The starting design was an antibody Fv modelled against a PadR family transcriptional regulator from Nitrospirillum amazonense. Nothing was measured in a laboratory: the structures were predicted, and each effect was judged by computation. Numbering runs sequentially along each chain.

Target: MVRDTIGSFEKLVLSAVHRLAGQGYAVSIVDEIEKRTAQAPNPGAVYATLDRLQKKGFISSRLGEPTAERGGRRKRFYAIEAPGIRAMAAAQEIDRKLWDLAEVTI

Starting design: VH: QVQLQESGPGLVEPSGTLSLTCAVSGGSIDFVFYWTWVRQTPGTGLEWIGEILDEDDTDYNPSLKSRVTISVDKSKNQFSLKLSSVIAADTAAYYCARKDPDPRSFEYWGQGTLVTVSS VL: DIQMTQSPSSLSASVGDRVSITCRASQNIWYDLNWYQQKPGKAPKLLINAASSLASGVPSRVSGSGSGTDFTLTISSLQSEDFATYYCQQGGKSPWTFGQGTKVEIK

Computed backbone of the complex, before any changes:
Amino acid sequence: MVRDTIGSFEKLVLSAVHRLAGQGYAVSIVDEIEKRTAQAPNPGAVYATLDRLQKKGFISSRLGEPTAERGGRRKRFYAIEAPGIRAMAAAQEIDRKLWDLAEVTI
Amino acid sequence: QVQLQESGPGLVEPSGTLSLTCAVSGGSIDFVFYWTWVRQTPGTGLEWIGEILDEDDTDYNPSLKSRVTISVDKSKNQFSLKLSSVIAADTAAYYCARKDPDPRSFEYWGQGTLVTVSS
Amino acid sequence: DIQMTQSPSSLSASVGDRVSITCRASQNIWYDLNWYQQKPGKAPKLLINAASSLASGVPSRVSGSGSGTDFTLTISSLQSEDFATYYCQQGGKSPWTFGQGTKVEIK
Repeated sequence: MVRDTIGSFEKLVLSAVHRLAGQGYAVSIVDEIEKRTAQAPNPGAVYATLDRLQKKGFISSRLGEPTAERGGRRKRFYAIEAPGIRAMAAAQEIDRKLWDLAEVTI
Repeated sequence: QVQLQESGPGLVEPSGTLSLTCAVSGGSIDFVFYWTWVRQTPGTGLEWIGEILDEDDTDYNPSLKSRVTISVDKSKNQFSLKLSSVIAADTAAYYCARKDPDPRSFEYWGQGTLVTVSS
Repeated sequence: DIQMTQSPSSLSASVGDRVSITCRASQNIWYDLNWYQQKPGKAPKLLINAASSLASGVPSRVSGSGSGTDFTLTISSLQSEDFATYYCQQGGKSPWTFGQGTKVEIK
């Protein structure tokens, strides 16, 4: 269904969650996107996208144990789910087909 | 401090549309927090109706989804609830609230408004 | 949907008593459990988020504990302003759901 596709920013967030292998939380996900794209995303947009991806069943989350860091605040960790893996794979295949004949050389 | 205030008719006829507005003051509707409607009856207790982040991002309780619309008017700093095809079971106190994105809790609430479905 | 079940439905207590209210989730919600106090004619007031973190202005006699599926709200020495109805609410998965409430009454 059309509602099972993911947008460009959703792809960035979902791939960062996947790369962080279940240890991603909001700040580290923002950092991962920045490292890979050289552009710092808006943290609020990352939060909203994480919530949307969870509503779609593409990721899950849990509040973790308090850390040894000062404050003892709980972090919310995100993990990719099987539907999320499928959505990301489908998006990668579409991108591959779109760029197959249009290589760009700088 | 953010303050929320519900307004709208307290009496709605069966099969009509319940329509409420929540005025937000002491802060702006900004796409960070989820602007939420919750209702309460002695029989069903507290029930989350739905929430809106922005015009393109809404989430509704599956039990009500076919009858509910939540919308935002940023120019008036207000958000609204419409519940269509109302029945006696929709008689409740209706609250607007602001949900934090994490933890997902409701720190700010309006005072509540009673809406009665009766002919 | 995640169902939240509170126990007891009501209790009678005196000023100075220690009271405990339990909340059970139908599935694992880790620490995504919030507690509210509600007095007649008023909106709910957030007491605790994330199972154990007190909201601003909440007295230290109020505490929360638990994780997973079983959670407890404790008031260590009940005061006159604590006679109210208490609700738990899960923040793990939409739709956000509440327990049926526990009424704490004067004995």

The heavy chain sat against a target helix. Heavy Tyr34 hydrogen-bonded to target Asp51, heavy Leu53 rested on target Ala48, and heavy Asp57 formed salt bridges with target Arg52 and Lys55. Heavy Arg104 reached target Asp51, Gln54 and Arg76, the last also paired with heavy Asp102 and light Asp32. Light Trp30 and Tyr31 covered the target strand at Arg62 and Leu63.

The binder with heavy D57S, heavy P103T and light K93Q was predicted to be a stronger hit than the start and became the current lead. Heavy Ser57 gave up both salt bridges, heavy Thr103 only grazed the target, and light 93 made no lasting contact. Elsewhere, heavy Asp59 paired with target Lys55 and heavy Pro101 met target Tyr47, while heavy Asp102 lost its salt bridge. The new contacts may have outweighed the losses, but no single substitution could be credited.

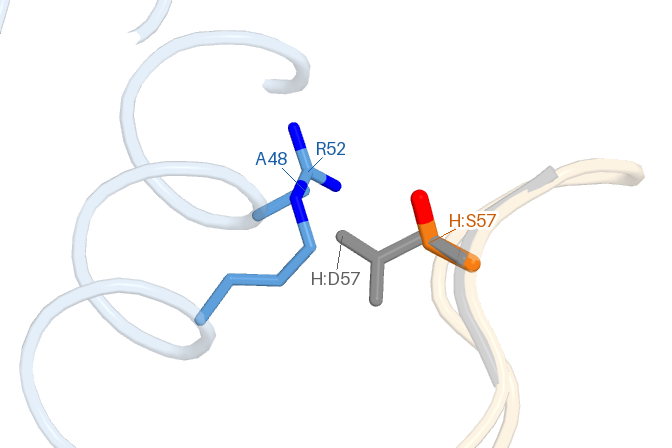
Heavy D57S near target Ala48 and Arg52, with the old binder laid onto the new pose (old side chain gray, new orange, target residues blue). In every panel, a dashed line is a polar contact in that particular model; the description keeps to bonds found in a majority of the models.

Against the current lead, heavy E55D likely tied on predicted binding and was not kept. Neither acid at this CDR-H2 position held a steady contact, so shortening it probably mattered little.

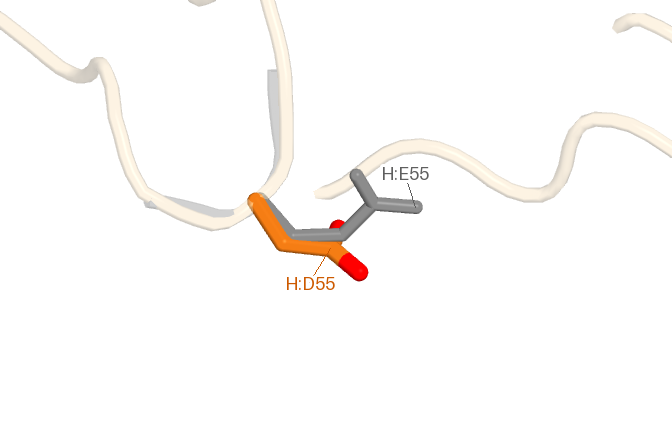
Heavy E55D, with no target residue near enough to draw.

For predicted binding, heavy T103W, heavy R104A and light S94D together were very harmful. Heavy Ala104 lost arginine's hydrogen bonds to target Gln54 and Ser61, light Asp94 no longer brushed target Lys55, and the pose shifted. Heavy Trp103 found target Leu63, Arg73 and the Arg74 backbone, apparently without making up the difference.

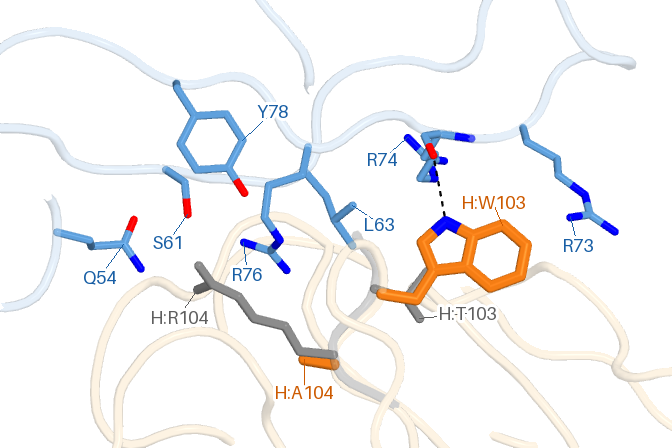
Heavy R104A and T103W among target Gln54, Ser61, Leu63, Arg73, Arg74 and Arg76.

Following heavy L53Y, P101D and R104H, the modelled complex showed severely impaired binding. The original side chains had covered target Gly44, Tyr47 and Ala48 and bonded to target Gln54 and Ser61. The variant could not be placed reliably, so neither its contacts nor the source of the damage could be identified.

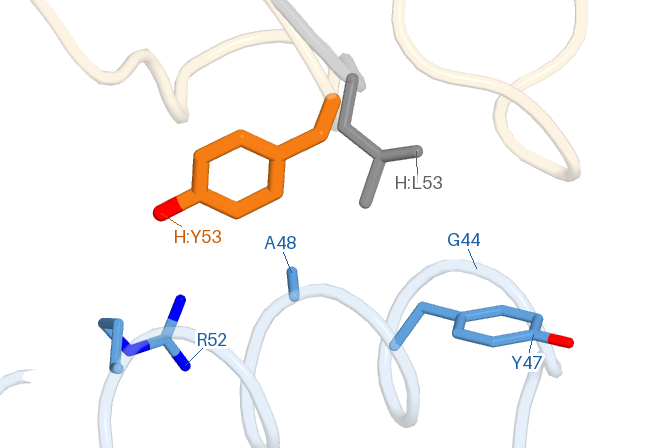
Heavy L53Y, laid onto the earlier design's pose, beside target Gly44, Tyr47, Ala48 and Arg52.

Predicted binding strength for the heavy R104W variant seemed lower than for the current lead. Tryptophan in this CDR-H3 position lay against target Gln54 and Arg76 but made neither of arginine's hydrogen bonds. Bulk alone appeared insufficient at this polar site.

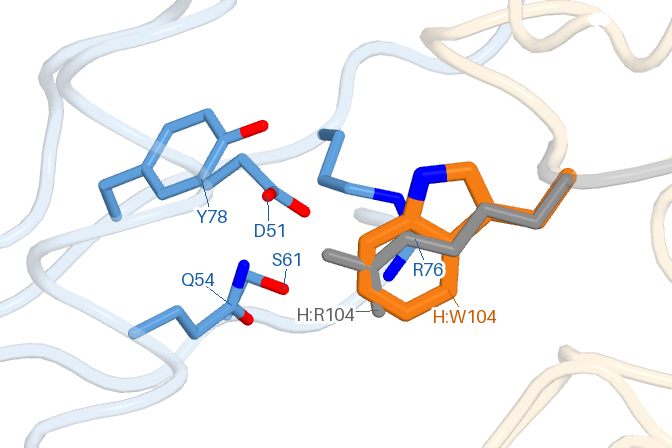
Heavy R104W with target Asp51, Gln54, Ser61 and Arg76.

The binder with heavy R104P was a weaker predicted hit than the current lead. Proline, which cannot donate hydrogen bonds, merely skimmed target Arg76, and heavy Tyr34 lost its bond to target Asp51. Both single substitutions suggested that arginine's reach and hydrogen-bonding tip mattered, despite the like charge nearby.

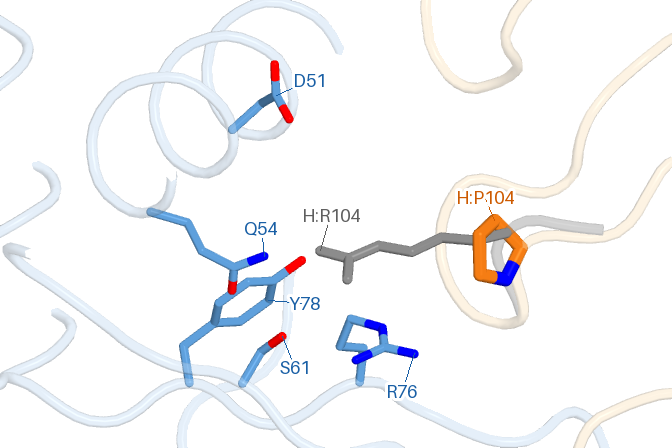
Heavy R104P with target Asp51, Gln54, Ser61 and Arg76.

Against the current lead, light S52F likely tied on modelled binding and was set aside. The CDR-L2 serine had scarcely reached target Arg74, and phenylalanine found no steady partner. Packing changed elsewhere with no evident net gain.

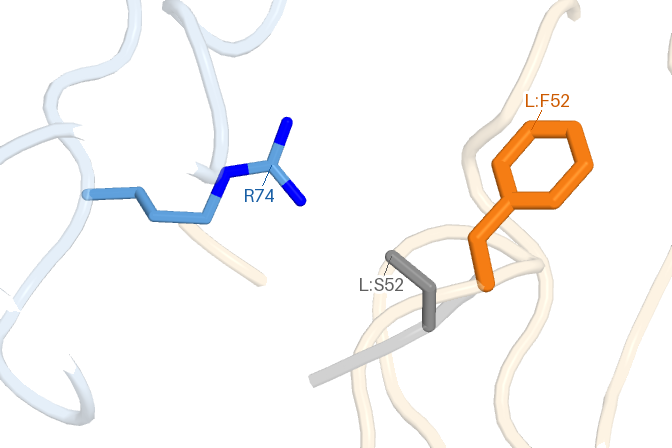
Light S52F near target Arg74.

For predicted binding, heavy D56G was beneficial, and it was carried forward. Neither residue held a target contact, but neighbouring heavy Glu55 now met target Gly44, and heavy Asp102 met target Lys75. Glycine's backbone freedom may have let CDR-H2 settle against the helix.

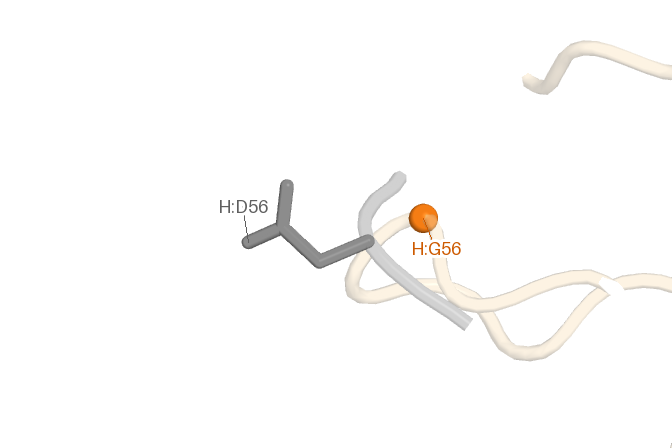
Heavy D56G, with the old binder laid onto the new pose and no target residue near enough to draw.

Following heavy L53E, the complex showed impaired binding in the prediction. Leucine had covered target Tyr47 and Ala48, whereas glutamate reached only target Gly44. Heavy Tyr34 gained contacts along the helix, but the two contacts gained with heavy D56G disappeared. A carboxylate probably suited this largely nonpolar patch poorly, since burying a charge without a partner is costly.

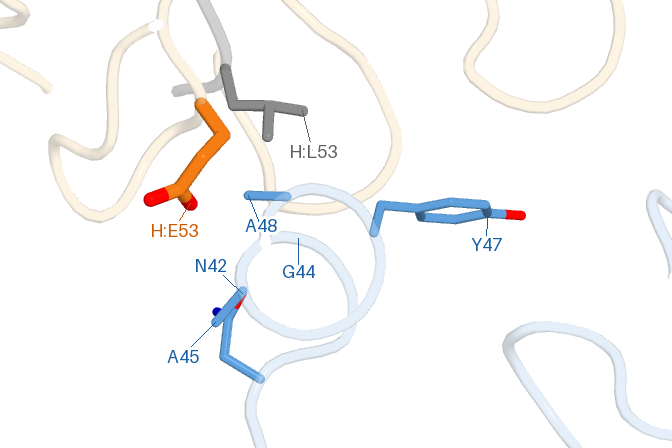
Heavy L53E facing target Gly44, Tyr47 and Ala48.

Computed binding strength for the variant with heavy F31Y, heavy Y34S and light D32N seemed far below the current lead's. No dependable pose emerged. Heavy Phe31 had made no steady contact, while heavy Tyr34 had bonded to target Asp51 and light Asp32 had paired with target Arg76. Disturbing those two polar links was a plausible cause, though neither was isolated.

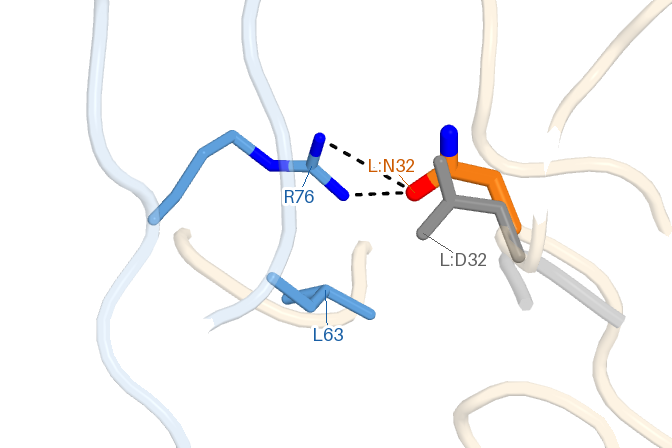
Light D32N beside target Leu63 and Arg76.

The binder with heavy F31Y, light D32N and light S94G was predicted to be a much weaker hit than the current lead. Light Asn32 reduced the salt bridge with target Arg76 to a hydrogen bond, and light Trp30 left target Arg62. Heavy Tyr31 and light Gly94 held no contacts. With heavy Tyr34 intact this time, the lost charge was the likeliest explanation, although heavy F31Y was also common to both variants.

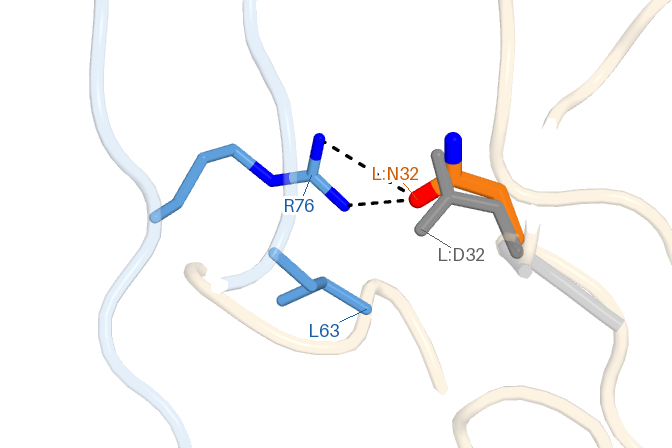
Light D32N with target Leu63 and Arg76.

Against the current lead, heavy R104T, light Y31F and light A50P likely lost heavily on predicted binding. Heavy Thr104 hydrogen-bonded to target Arg76 but no longer reached target Gln54. Light Phe31 dropped tyrosine's faint contacts, and light 50 moved its packing from target Arg74 to Leu63. The result fitted a need for heavy Arg104, though the light substitutions may have contributed.

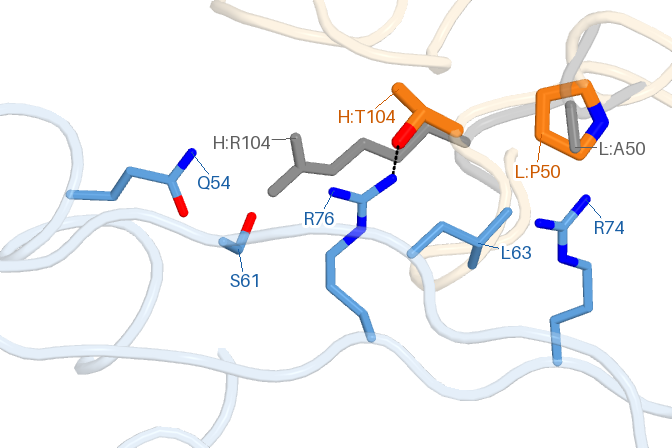
Heavy R104T and light A50P among target Gln54, Leu63, Arg74 and Arg76.

For modelled binding, heavy F33A, light Y31H and light S94F were beneficial, and all three entered the current lead. In CDR-L3, light Phe94 lay against target Lys55, which serine had only brushed; an aromatic ring can cover the hydrocarbon stem of a lysine. Heavy 33 stayed out of contact and light 31 remained marginal, while heavy Asp102 exchanged contacts with target Lys75 and the Arg76 backbone for a hydrogen bond to target Tyr47. The new ring plausibly helped, but was not tested alone.

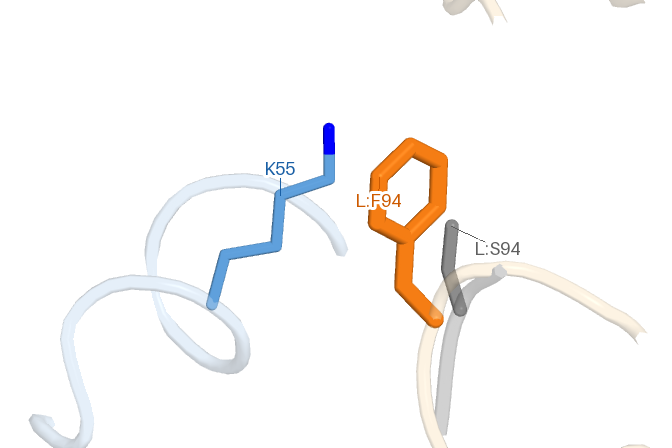
Light S94F beside target Lys55.

Following light S52E, predicted binding was essentially unchanged, and serine stayed. Glutamate turned a glancing contact with target Arg74 into a salt bridge, whose value may have been offset by the cost of taking both charges from water.

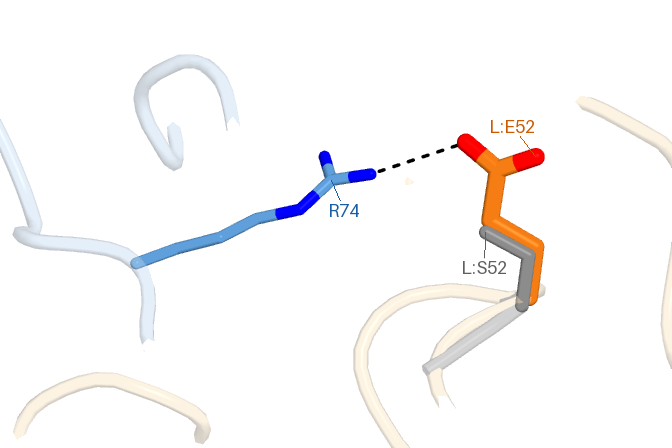
Light S52E beside target Arg74.

Predicted binding strength for the heavy D102Q variant seemed level with the current lead, which was retained. Glutamine preserved the hydrogen bond to target Tyr47 and the backbone bond to target Arg76, suggesting that a charge was dispensable here. Heavy Arg104 lost a salt bridge with target Asp51, while heavy Tyr34 gained packing on that residue.

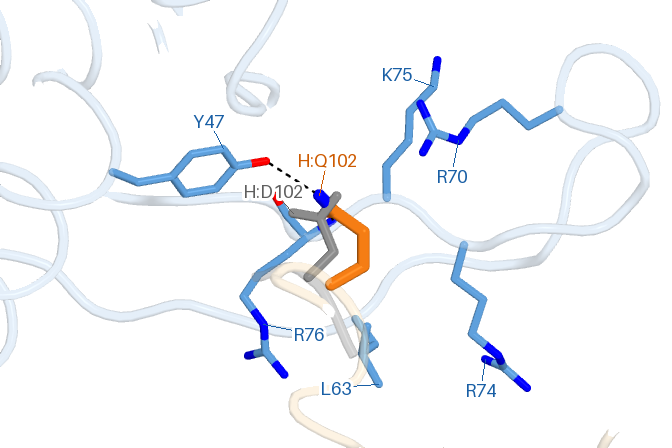
Heavy D102Q with target Tyr47, Lys75 and Arg76.

The binder with heavy L53V was a stronger predicted hit and became the current lead. Valine kept target Ala48 and traded target Tyr47 for Gly44, which heavy Glu55 released. Heavy Tyr34 now lay against target Tyr47 and bonded to the target Ala48 backbone. Glutamate had allowed similar tyrosine contacts, so the advantage probably came from making room while staying nonpolar.

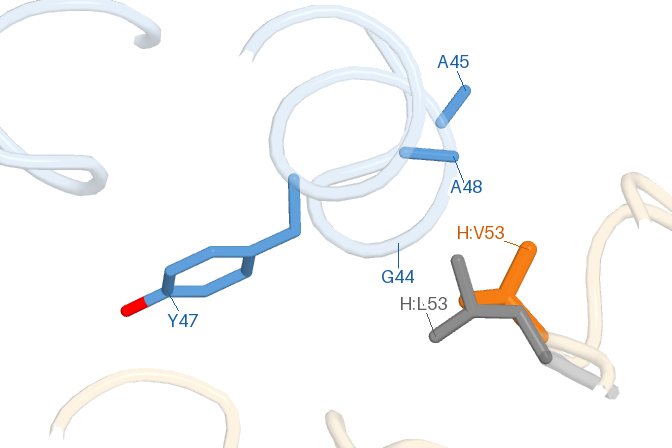
Heavy L53V facing target Gly44, Ala45, Tyr47 and Ala48.

Against the current lead, heavy T103D likely tied on computed binding and was not adopted. Where threonine had hardly touched the target, aspartate packed against target Leu63 and paired with target Arg73. The contacts did not explain the lack of gain.

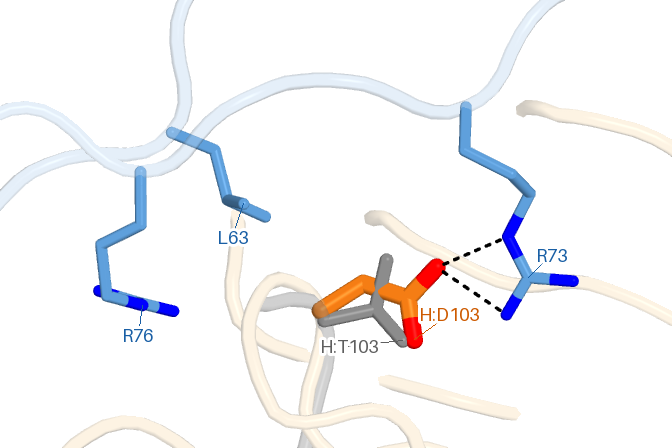
Heavy T103D among target Leu63, Arg73 and Arg76.

The best design overall carried heavy F33A, L53V, D56G, D57S and P103T with light Y31H, K93Q and S94F. It was predicted to bind far better than the start, through a confidently modelled interface.

Final design: VH: QVQLQESGPGLVEPSGTLSLTCAVSGGSIDFVAYWTWVRQTPGTGLEWIGEIVDEGSTDYNPSLKSRVTISVDKSKNQFSLKLSSVIAADTAAYYCARKDPDTRSFEYWGQGTLVTVSS VL: DIQMTQSPSSLSASVGDRVSITCRASQNIWHDLNWYQQKPGKAPKLLINAASSLASGVPSRVSGSGSGTDFTLTISSLQSEDFATYYCQQGGQFPWTFGQGTKVEIK

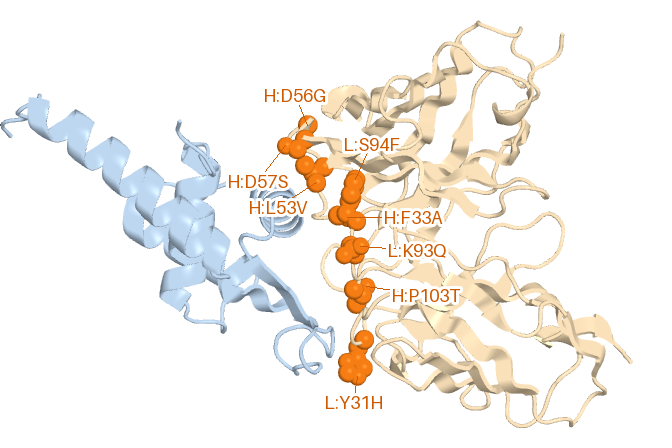
The whole final complex, with the target pale blue, the binder pale orange and side chains that differ from the start as orange spheres.

The predictions favored a polar core: arginine at heavy 104 to reach target Asp51 and Gln54 and, on less direct evidence, aspartate at light 32 for target Arg76 and tyrosine at heavy 34 along the helix. Around that core they favored a compact nonpolar residue at heavy 53 against target Gly44 and Ala48, glycine at heavy 56, and possibly an aromatic ring at light 94 on target Lys55. Heavy 102 accepted either aspartate or glutamine as a partner for target Tyr47, while extra salt bridges from light 52 or heavy 103 brought no clear gain. The changes they argued against were replacing heavy Arg104, placing an acid at heavy 53 and, probably, neutralizing light Asp32.